The starting design is a 67-residue minibinder with no settled place on its target, the liver-like fatty acid-binding protein of Diabrotica. Every structure and outcome described here is computed, by comparing modelled complexes, and none is measured.

Target sequence: MIPSGSYTVSDKGTFQDYLKAIGYSGDVVIFTLDVIHDGDRFTINEKHGDRVKSTTFTVGEEFDEIIMGKPVPSMASIDNDTLTIKNGDTTKTFTVTPTGLEILYKTQNASGTLIFKKD

Starting binder sequence: DEELERVKKLVEEKFGGEAKNTQPPFEDIYEGRPAILYRFKVNGKKYLVNYFKDEDTIKVHPFARSQ

Here is the predicted structure of the unmutated complex.
Amino acid sequence: MIPSGSYTVSDKGTFQDYLKAIGYSGDVVIFTLDVIHDGDRFTINEKHGDRVKSTTFTVGEEFDEIIMGKPVPSMASIDNDTLTIKNGDTTKTFTVTPTGLEILYKTQNASGTLIFKKD
Amino acid sequence: DEELERVKKLVEEKFGGEAKNTQPPFEDIYEGRPAILYRFKVNGKKYLVNYFKDEDTIKVHPFARSQ
Repeated sequence: MIPSGSYTVSDKGTFQDYLKAIGYSGDVVIFTLDVIHDGDRFTINEKHGDRVKSTTFTVGEEFDEIIMGKPVPSMASIDNDTLTIKNGDTTKTFTVTPTGLEILYKTQNASGTLIFKKD
Repeated sequence: DEELERVKKLVEEKFGGEAKNTQPPFEDIYEGRPAILYRFKVNGKKYLVNYFKDEDTIKVHPFARSQ
């Protein structure tokens, strides 16, 4: 299971190519995730300097996540210590690595990875 | 915060009532445009507000599931 803690982008991986494929024109910026959970209840804080996007959810229960400025119906699942969040037709898969986390973003026609180091 | 007070005014003008900012703002992209996201409560209901600084306009979406 993903350890609760702070994780900062350490390698942009293929995430820039993924963003281009889904219509983003900006550069990937370095940001931090706070992952906080007790059992199947999670809060993930995406931090860009002083600005924070906070998402709270329970695995197996529908929730709204803000994606590209819109609340998107979403669902989280856990399989073999891997957390997957489905946001409409897109998924994010969080995998524990020796040094932190990797997130695989996937759509029907595009995918990309983003690599984090545990702080 | 000057921006927060401006956005609050725009929200209050749209709804005709008091709006309470409930969480800090966050930068995002809305339909290919830079936007600043604010969360407000108006008459007991929660809203996501996209503020477009270059136009000084807002776009509002109700939350349905995270209440």

Each mutant is made from the current lead, meaning the best design up to that point, and is judged against it. The starting design is the first lead, and all mutations are in the binder.

Relative to the starting design, F26H+D28Q makes the predicted interaction with the target weaker. Both positions lie in the binder's first strand, where a hydrophobic ring becomes a smaller, polar one and an acid becomes a neutral amide. Neither design docks in a reliable way, so there are no contacts to explain the decline, and the pair is dropped.

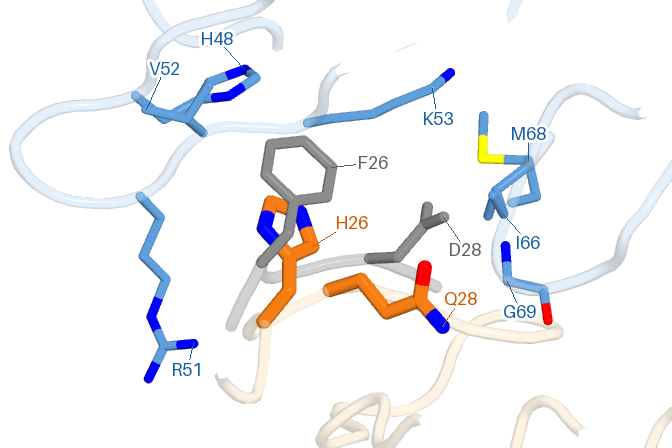
F26H+D28Q near target residues including Arg51, Val52, Lys53, Ile66 and Met68, with old side chains in gray, new ones in orange and the target's residues in blue. Dashes in these pictures mark polar contacts in a single prediction; the text counts only contacts that most of the models share.

In the modelled complex, Y30E+I36E is an affinity-reducing change. It replaces an aromatic residue in the first strand and an aliphatic one in the second with glutamates, trading hydrophobic surface for negative charge. The binder still has no defined position, and the loss cannot be assigned to either mutation.

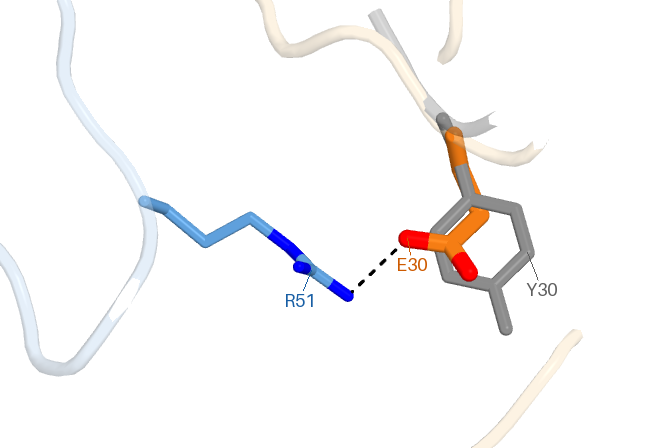
Y30E beside the target's Arg51, with the old binder laid onto the new pose.

With R65H, the binder is expected to bind far more tightly. Position 65 sits in the loop at the binder's C-terminus, and the arginine version has no dependable pose. His65 hydrogen-bonds to the target's Glu62 and Asp64, lies against both and against the target's Phe63 between them, and adds a backbone hydrogen bond to Asp64. A compact ring that can both donate and accept hydrogen bonds plausibly fits this acidic patch more precisely than a long, flexible arginine, whatever the appeal of a positive charge. This mutant becomes the current lead.

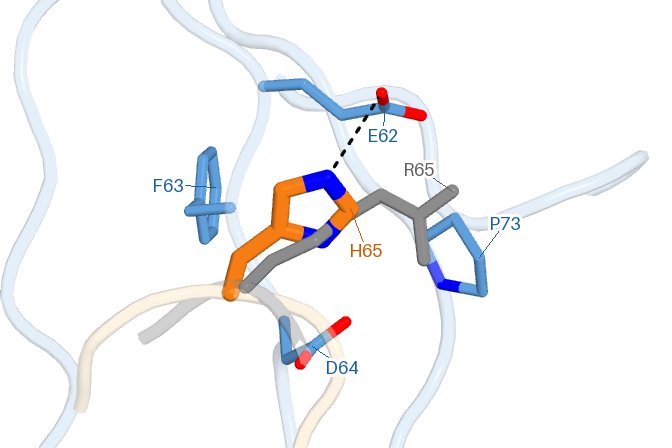
R65H with the target's Glu62, Phe63, Asp64 and Pro73.

Where L37I+H61F is made, the binder's predicted affinity climbs. In the second strand, Leu37 only grazes the target's Ile66 and Gly69, whereas Ile37 rests firmly against Ile66. In the fourth strand, His61 contacts the target's Pro71, and Phe61 covers both Pro71 and Lys70. Elsewhere, the binder's Asp28 gains a hydrogen bond to the backbone of the target's Met68, its Arg39 meets Ile66 and its Asn50 meets Gly69, although its Gln67 loses a hydrogen bond to the backbone of Asp64. Better nonpolar contact along this stretch of the target is the likely cause, but the two mutations cannot be credited separately. Both are carried forward.

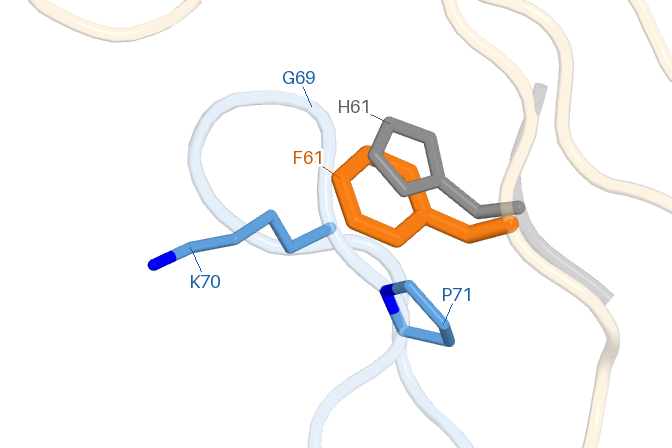
H61F with the target's Gly69, Lys70 and Pro71.

Versus the current lead, the P24L+Q67E mutant is predicted to be the weaker binder. In the loop before the first strand, Leu24 makes fuller contact with the target's Val52 than proline does. At the C-terminus, Gln67 brushes the target's Thr56 and Asp64, while Glu67 leaves them for a faint contact with the target's Arg41. An added negative charge near Asp64 may be unwelcome, or the loop may miss its rigid proline; this pair cannot distinguish the two. The lead stays as it is.

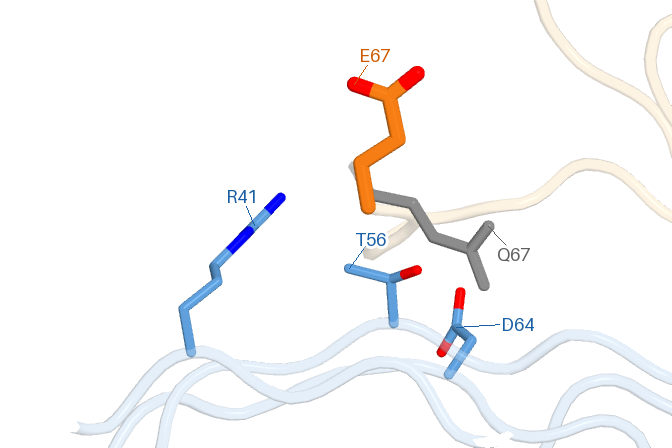
Q67E with the target's Arg41, Thr56 and Asp64.

With F61L in place, the modelled binder engages the target far worse than the current lead does. Phe61 lies across the target's Lys70 and Pro71, and with leucine the complex no longer has a well-defined arrangement. Leucine is hydrophobic too, so the result suggests that this spot needs the breadth of a flat ring, a shape that stacks well on proline. Histidine, which also has a ring, supported a docked pose earlier.

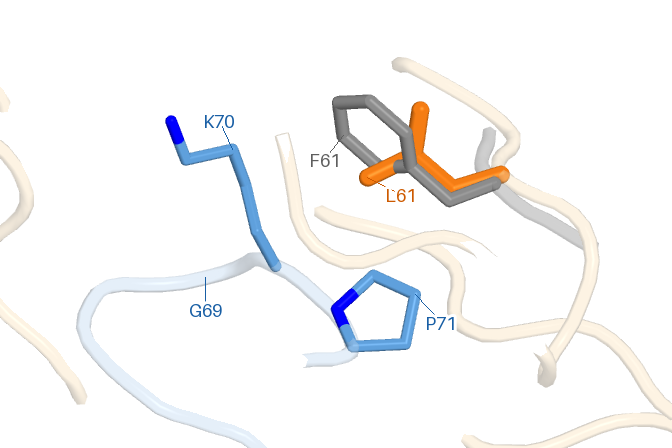
F61L with the target's Gly69, Lys70 and Pro71, the mutant laid onto the earlier design's pose.

Relative to the current lead, F63M leaves the predicted interaction about as strong as before. The binder's Phe63, in the C-terminal loop, sits against the target's Asp64, Ile66 and Pro71. Methionine reaches the same residues more lightly. A flexible nonpolar side chain appears to be an adequate substitute here, but it brings no gain and phenylalanine is retained.

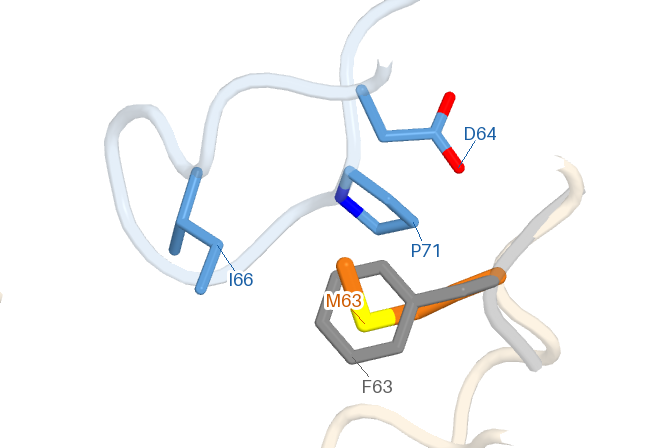
F63M with the target's Asp64, Ile66 and Pro71.

For the modelled complex, F26Y is a strongly affinity-reducing change. Phe26, in the first strand, lies against the target's Val52, Lys53 and Ile66. Tyr26 keeps only Lys53, and the whole binder shifts on the target. The sole chemical difference is a hydroxyl, which probably finds neither room nor a hydrogen-bond partner among these nonpolar contacts.

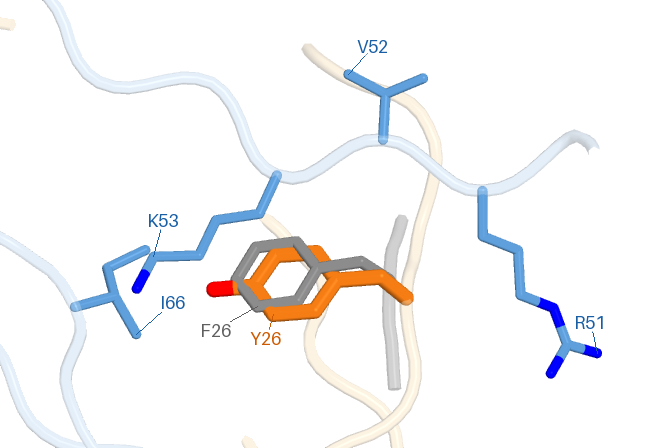
F26Y with the target's Arg51, Val52, Lys53 and Ile66.

With F63W, the binder is expected to bind much less tightly. Tryptophan keeps the phenylalanine's contacts with the target's Asp64, Ile66 and Pro71, and the damage appears elsewhere. The binder's Ile37 comes away from Ile66, and its Arg39 loses a hydrogen bond to the backbone of the target's Ser54. The larger ring system seems to hold its own place while prising neighbouring parts of the interface apart.

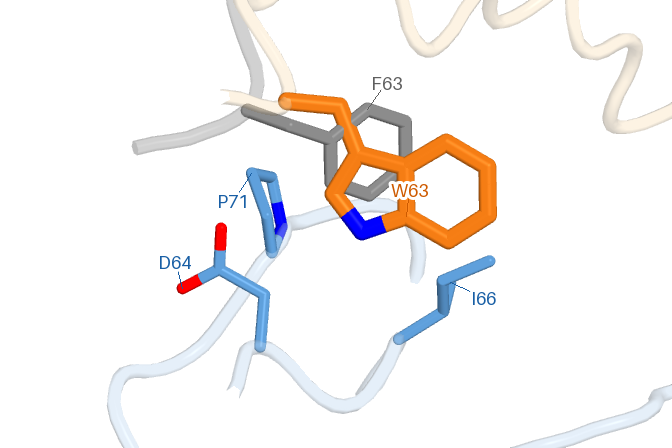
F63W with the target's Asp64, Ile66 and Pro71.

Where E27D is made, the computed affinity rises. Glu27, in the first strand, both leans on the target's Arg51 and forms a salt bridge with it; aspartate keeps just the salt bridge. At the C-terminus, the binder's Ser66 gains a backbone-to-backbone hydrogen bond with the target's Asp64, and its Gln67 settles against the same residue. The shorter acid may hold Arg51 at a distance that lets the rest of the binder seat better, though the local contacts alone do not explain the gain. This mutant becomes the current lead.

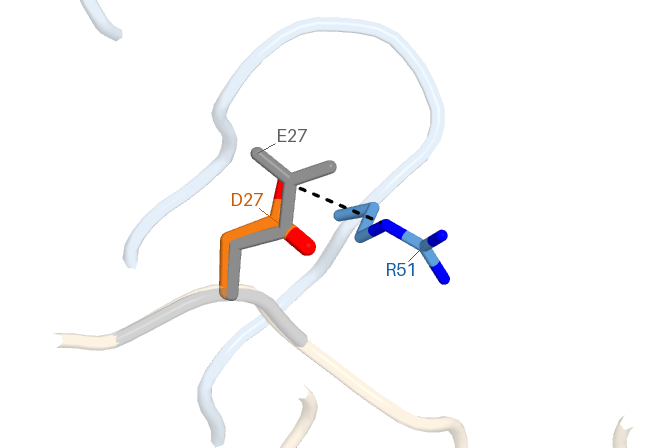
E27D with the target's Arg51.

Versus the current lead, D27E+F63T is probably a far weaker binder. The restored Glu27 touches the target's Arg51 but here forms no salt bridge. Thr63, small and polar, keeps the target's Pro71 and gives up Asp64 and Ile66. The binder's His65 and Ser66 also lose hydrogen bonds to Asp64, and its Gln67 loses contact with that residue. Returning to glutamate undoes a known gain, and threonine may add to the cost by filling too little of the space left by phenylalanine.

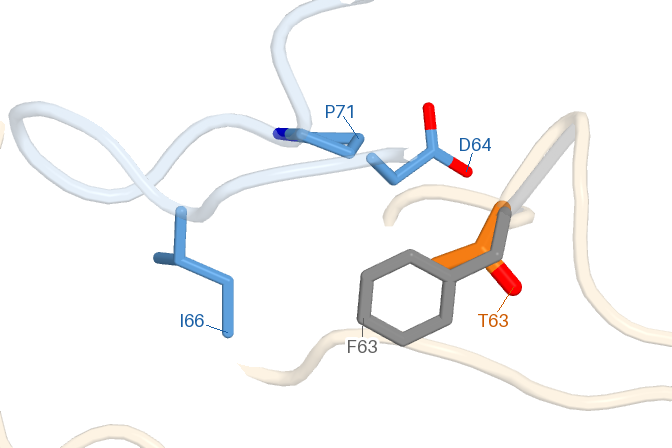
F63T with the target's Asp64, Ile66 and Pro71.

With I29V+Q67R in place, the target is predicted to be engaged much worse than by the current lead. Val29, in the first strand, preserves the isoleucine's contact with the target's Tyr24. The visible change is at the C-terminus, where Gln67 shares a backbone hydrogen bond with the target's Thr56 and rests on Asp64, while Arg67 makes no lasting contact at all. The binder's Ser66 loses its backbone bond to Asp64 as well. This points toward a loosened tail, although a cost from the smaller valine is not excluded.

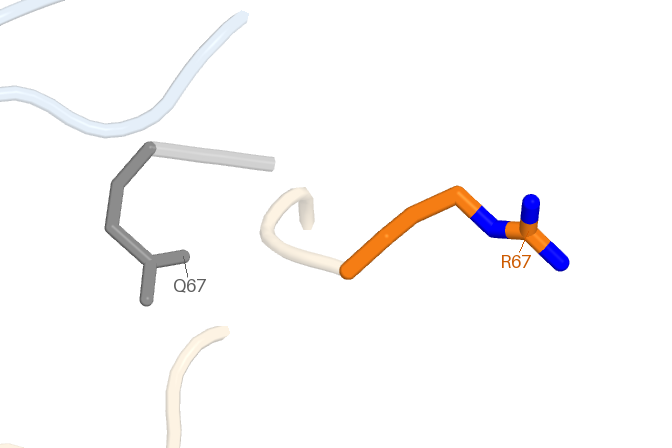
Q67R, with the old binder laid onto the new pose and no target residue close enough to be drawn.

Relative to the current lead, F63Y makes the predicted interaction far weaker. Tyr63 stays on the target's Asp64 and Pro71 but loses Ile66. The binder's Ile37 also leaves Ile66, as it does with tryptophan, and its Ser66 loses the backbone bond to Asp64. Since methionine is tolerated and both larger aromatics are not, the site seems to suit a nonpolar side chain no bulkier than phenylalanine.

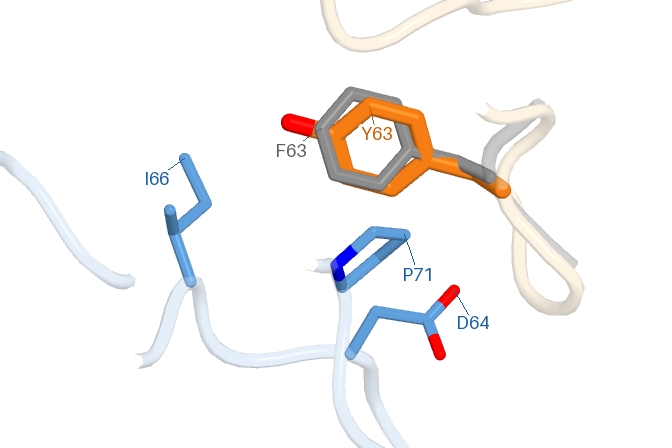
F63Y with the target's Asp64, Ile66 and Pro71.

In the model, D27E+H65K is a change that sharply reduces affinity. Glu27 keeps the salt bridge to the target's Arg51 this time. Lys65, however, only skims the target's Glu62 and Asp64, with none of the histidine's hydrogen bonds, and the binder's Ser66 and Gln67 lose their hold on Asp64. The return to glutamate may account for part of the loss. Still, lysine resembles the original arginine in suggesting that positive charge alone does not secure this acidic patch.

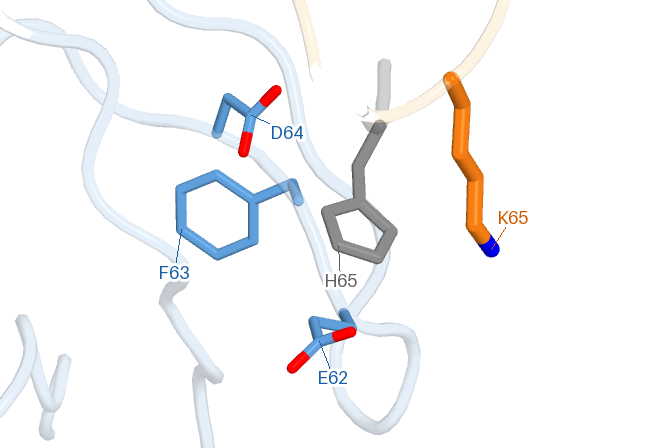
H65K with the target's Glu62, Phe63 and Asp64.

With H65V, the binder is expected to bind less tightly. In place of the histidine's hydrogen bonds and close fit along the target's Glu62, Phe63 and Asp64, valine manages only a light touch on Asp64. The backbone bond from the binder's Ser66 to Asp64 goes too. Valine is probably too short to span the patch, and its side chain has no polar group to offer the acids.

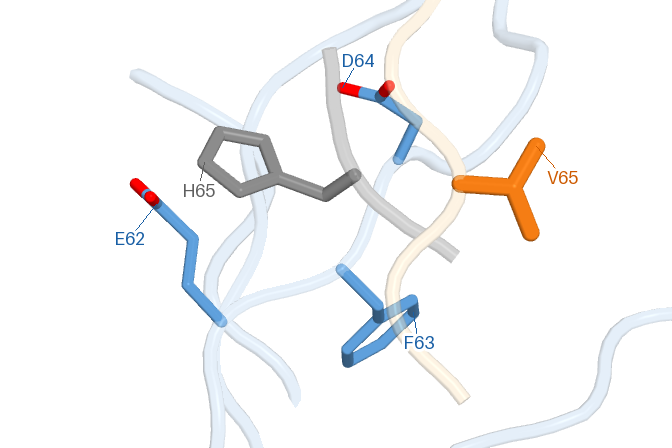
H65V with the target's Glu62, Phe63 and Asp64.

Where H65L is made, the predicted affinity slips. Leucine keeps contact with the target's Glu62, Phe63 and Asp64, along with the backbone hydrogen bond to Asp64, but cannot make the histidine's side-chain hydrogen bonds. The binder's Ser66 and Gln67 also let go of Asp64. New interactions with the target's Val52, a contact from the binder's Pro24 and hydrogen bonds from its Pro25 and Arg39, do not make up the difference. Filling the space is apparently not enough, which argues that the histidine's polar ring matters.

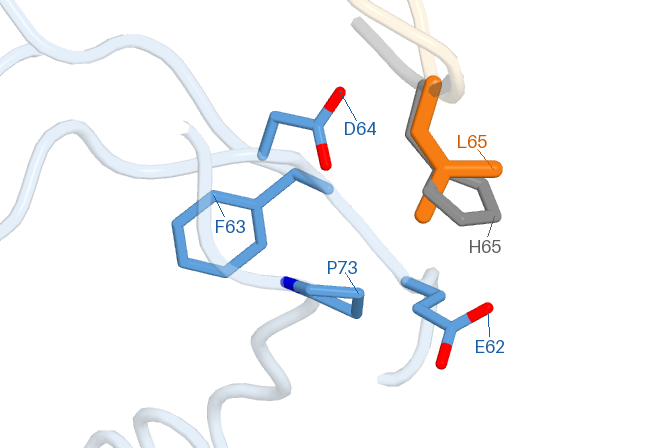
H65L with the target's Glu62, Phe63, Asp64 and Pro73.

Versus the current lead, the P24A mutant is probably about an equally good binder. Pro24 makes only marginal contact with the target's Val52, and alanine makes no consistent contact with the target. This loop position seems peripheral, with little need for proline's rigidity. That hints that the earlier P24L+Q67E loss arose from the glutamate or from leucine's bulk. Proline is kept.

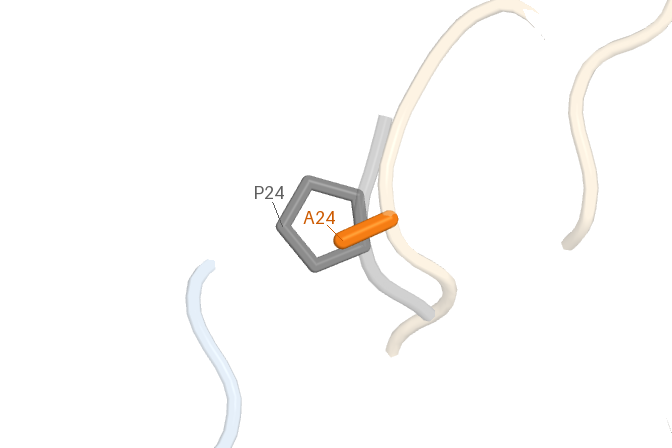
P24A, with no target residue close enough to be drawn.

With I37T in place, the target is expected to be engaged far worse than by the current lead. Ile37 rests against the target's Ile66, and with threonine the binder no longer finds a stable pose. Threonine shares isoleucine's branched shape but is smaller and carries a hydroxyl. Since leucine also supported docking here, the position appears to need a sizeable, fully nonpolar side chain.

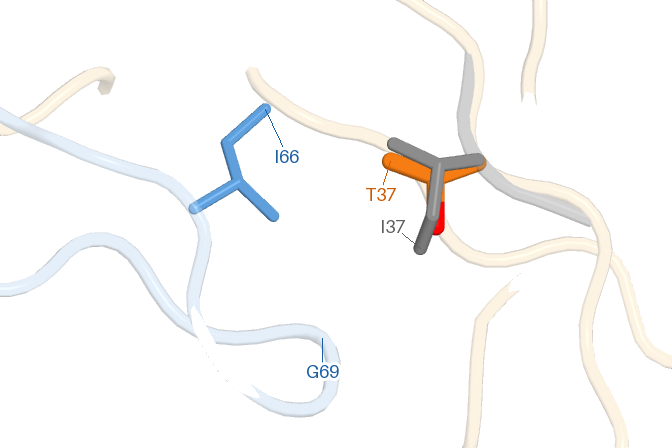
I37T with the target's Ile66 and Gly69, the mutant laid onto the earlier design's pose.

The best design overall carries E27D+L37I+H61F+R65H. It is predicted to bind far better than the starting design, and its interface is modelled with confidence.

Final binder sequence: DEELERVKKLVEEKFGGEAKNTQPPFDDIYEGRPAIIYRFKVNGKKYLVNYFKDEDTIKVFPFAHSQ

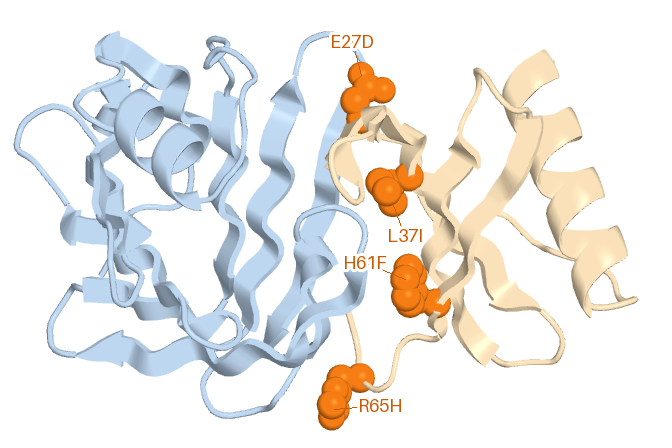
The whole final complex, with the target in pale blue, the binder in pale orange and the side chains that differ from the start as orange spheres.

The predictions favor a binder that covers the target's Ile66 and Pro71 with closely fitted nonpolar side chains. Phe26, Ile37, Leu48 and Phe63 of the binder gather around Ile66, while its Phe61 lies over Lys70 and Pro71. The preferred residues are phenylalanine at 26 and 61, isoleucine at 37, and phenylalanine or methionine at 63.

Around that centre, the predictions favor polar groups of the right reach: histidine at 65 for the target's Glu62 and Asp64, and aspartate at 27 for its Arg51. The binder's Asp28, Arg39 and Asn50 hydrogen-bond to the target's backbone at Met68, Gly69 and Ser54, though none is tested alone. The binder's tail adds backbone bonds to Asp64 and Thr56, and position 24 contributes little.

The changes to avoid, by these predictions, are added hydroxyls at 26, 37 or 63, extra bulk at 63, loss of the ring at 61, and aliphatic or long basic side chains at 65. Charged replacements for Gln67 also fare badly, although they are tested only alongside other mutations.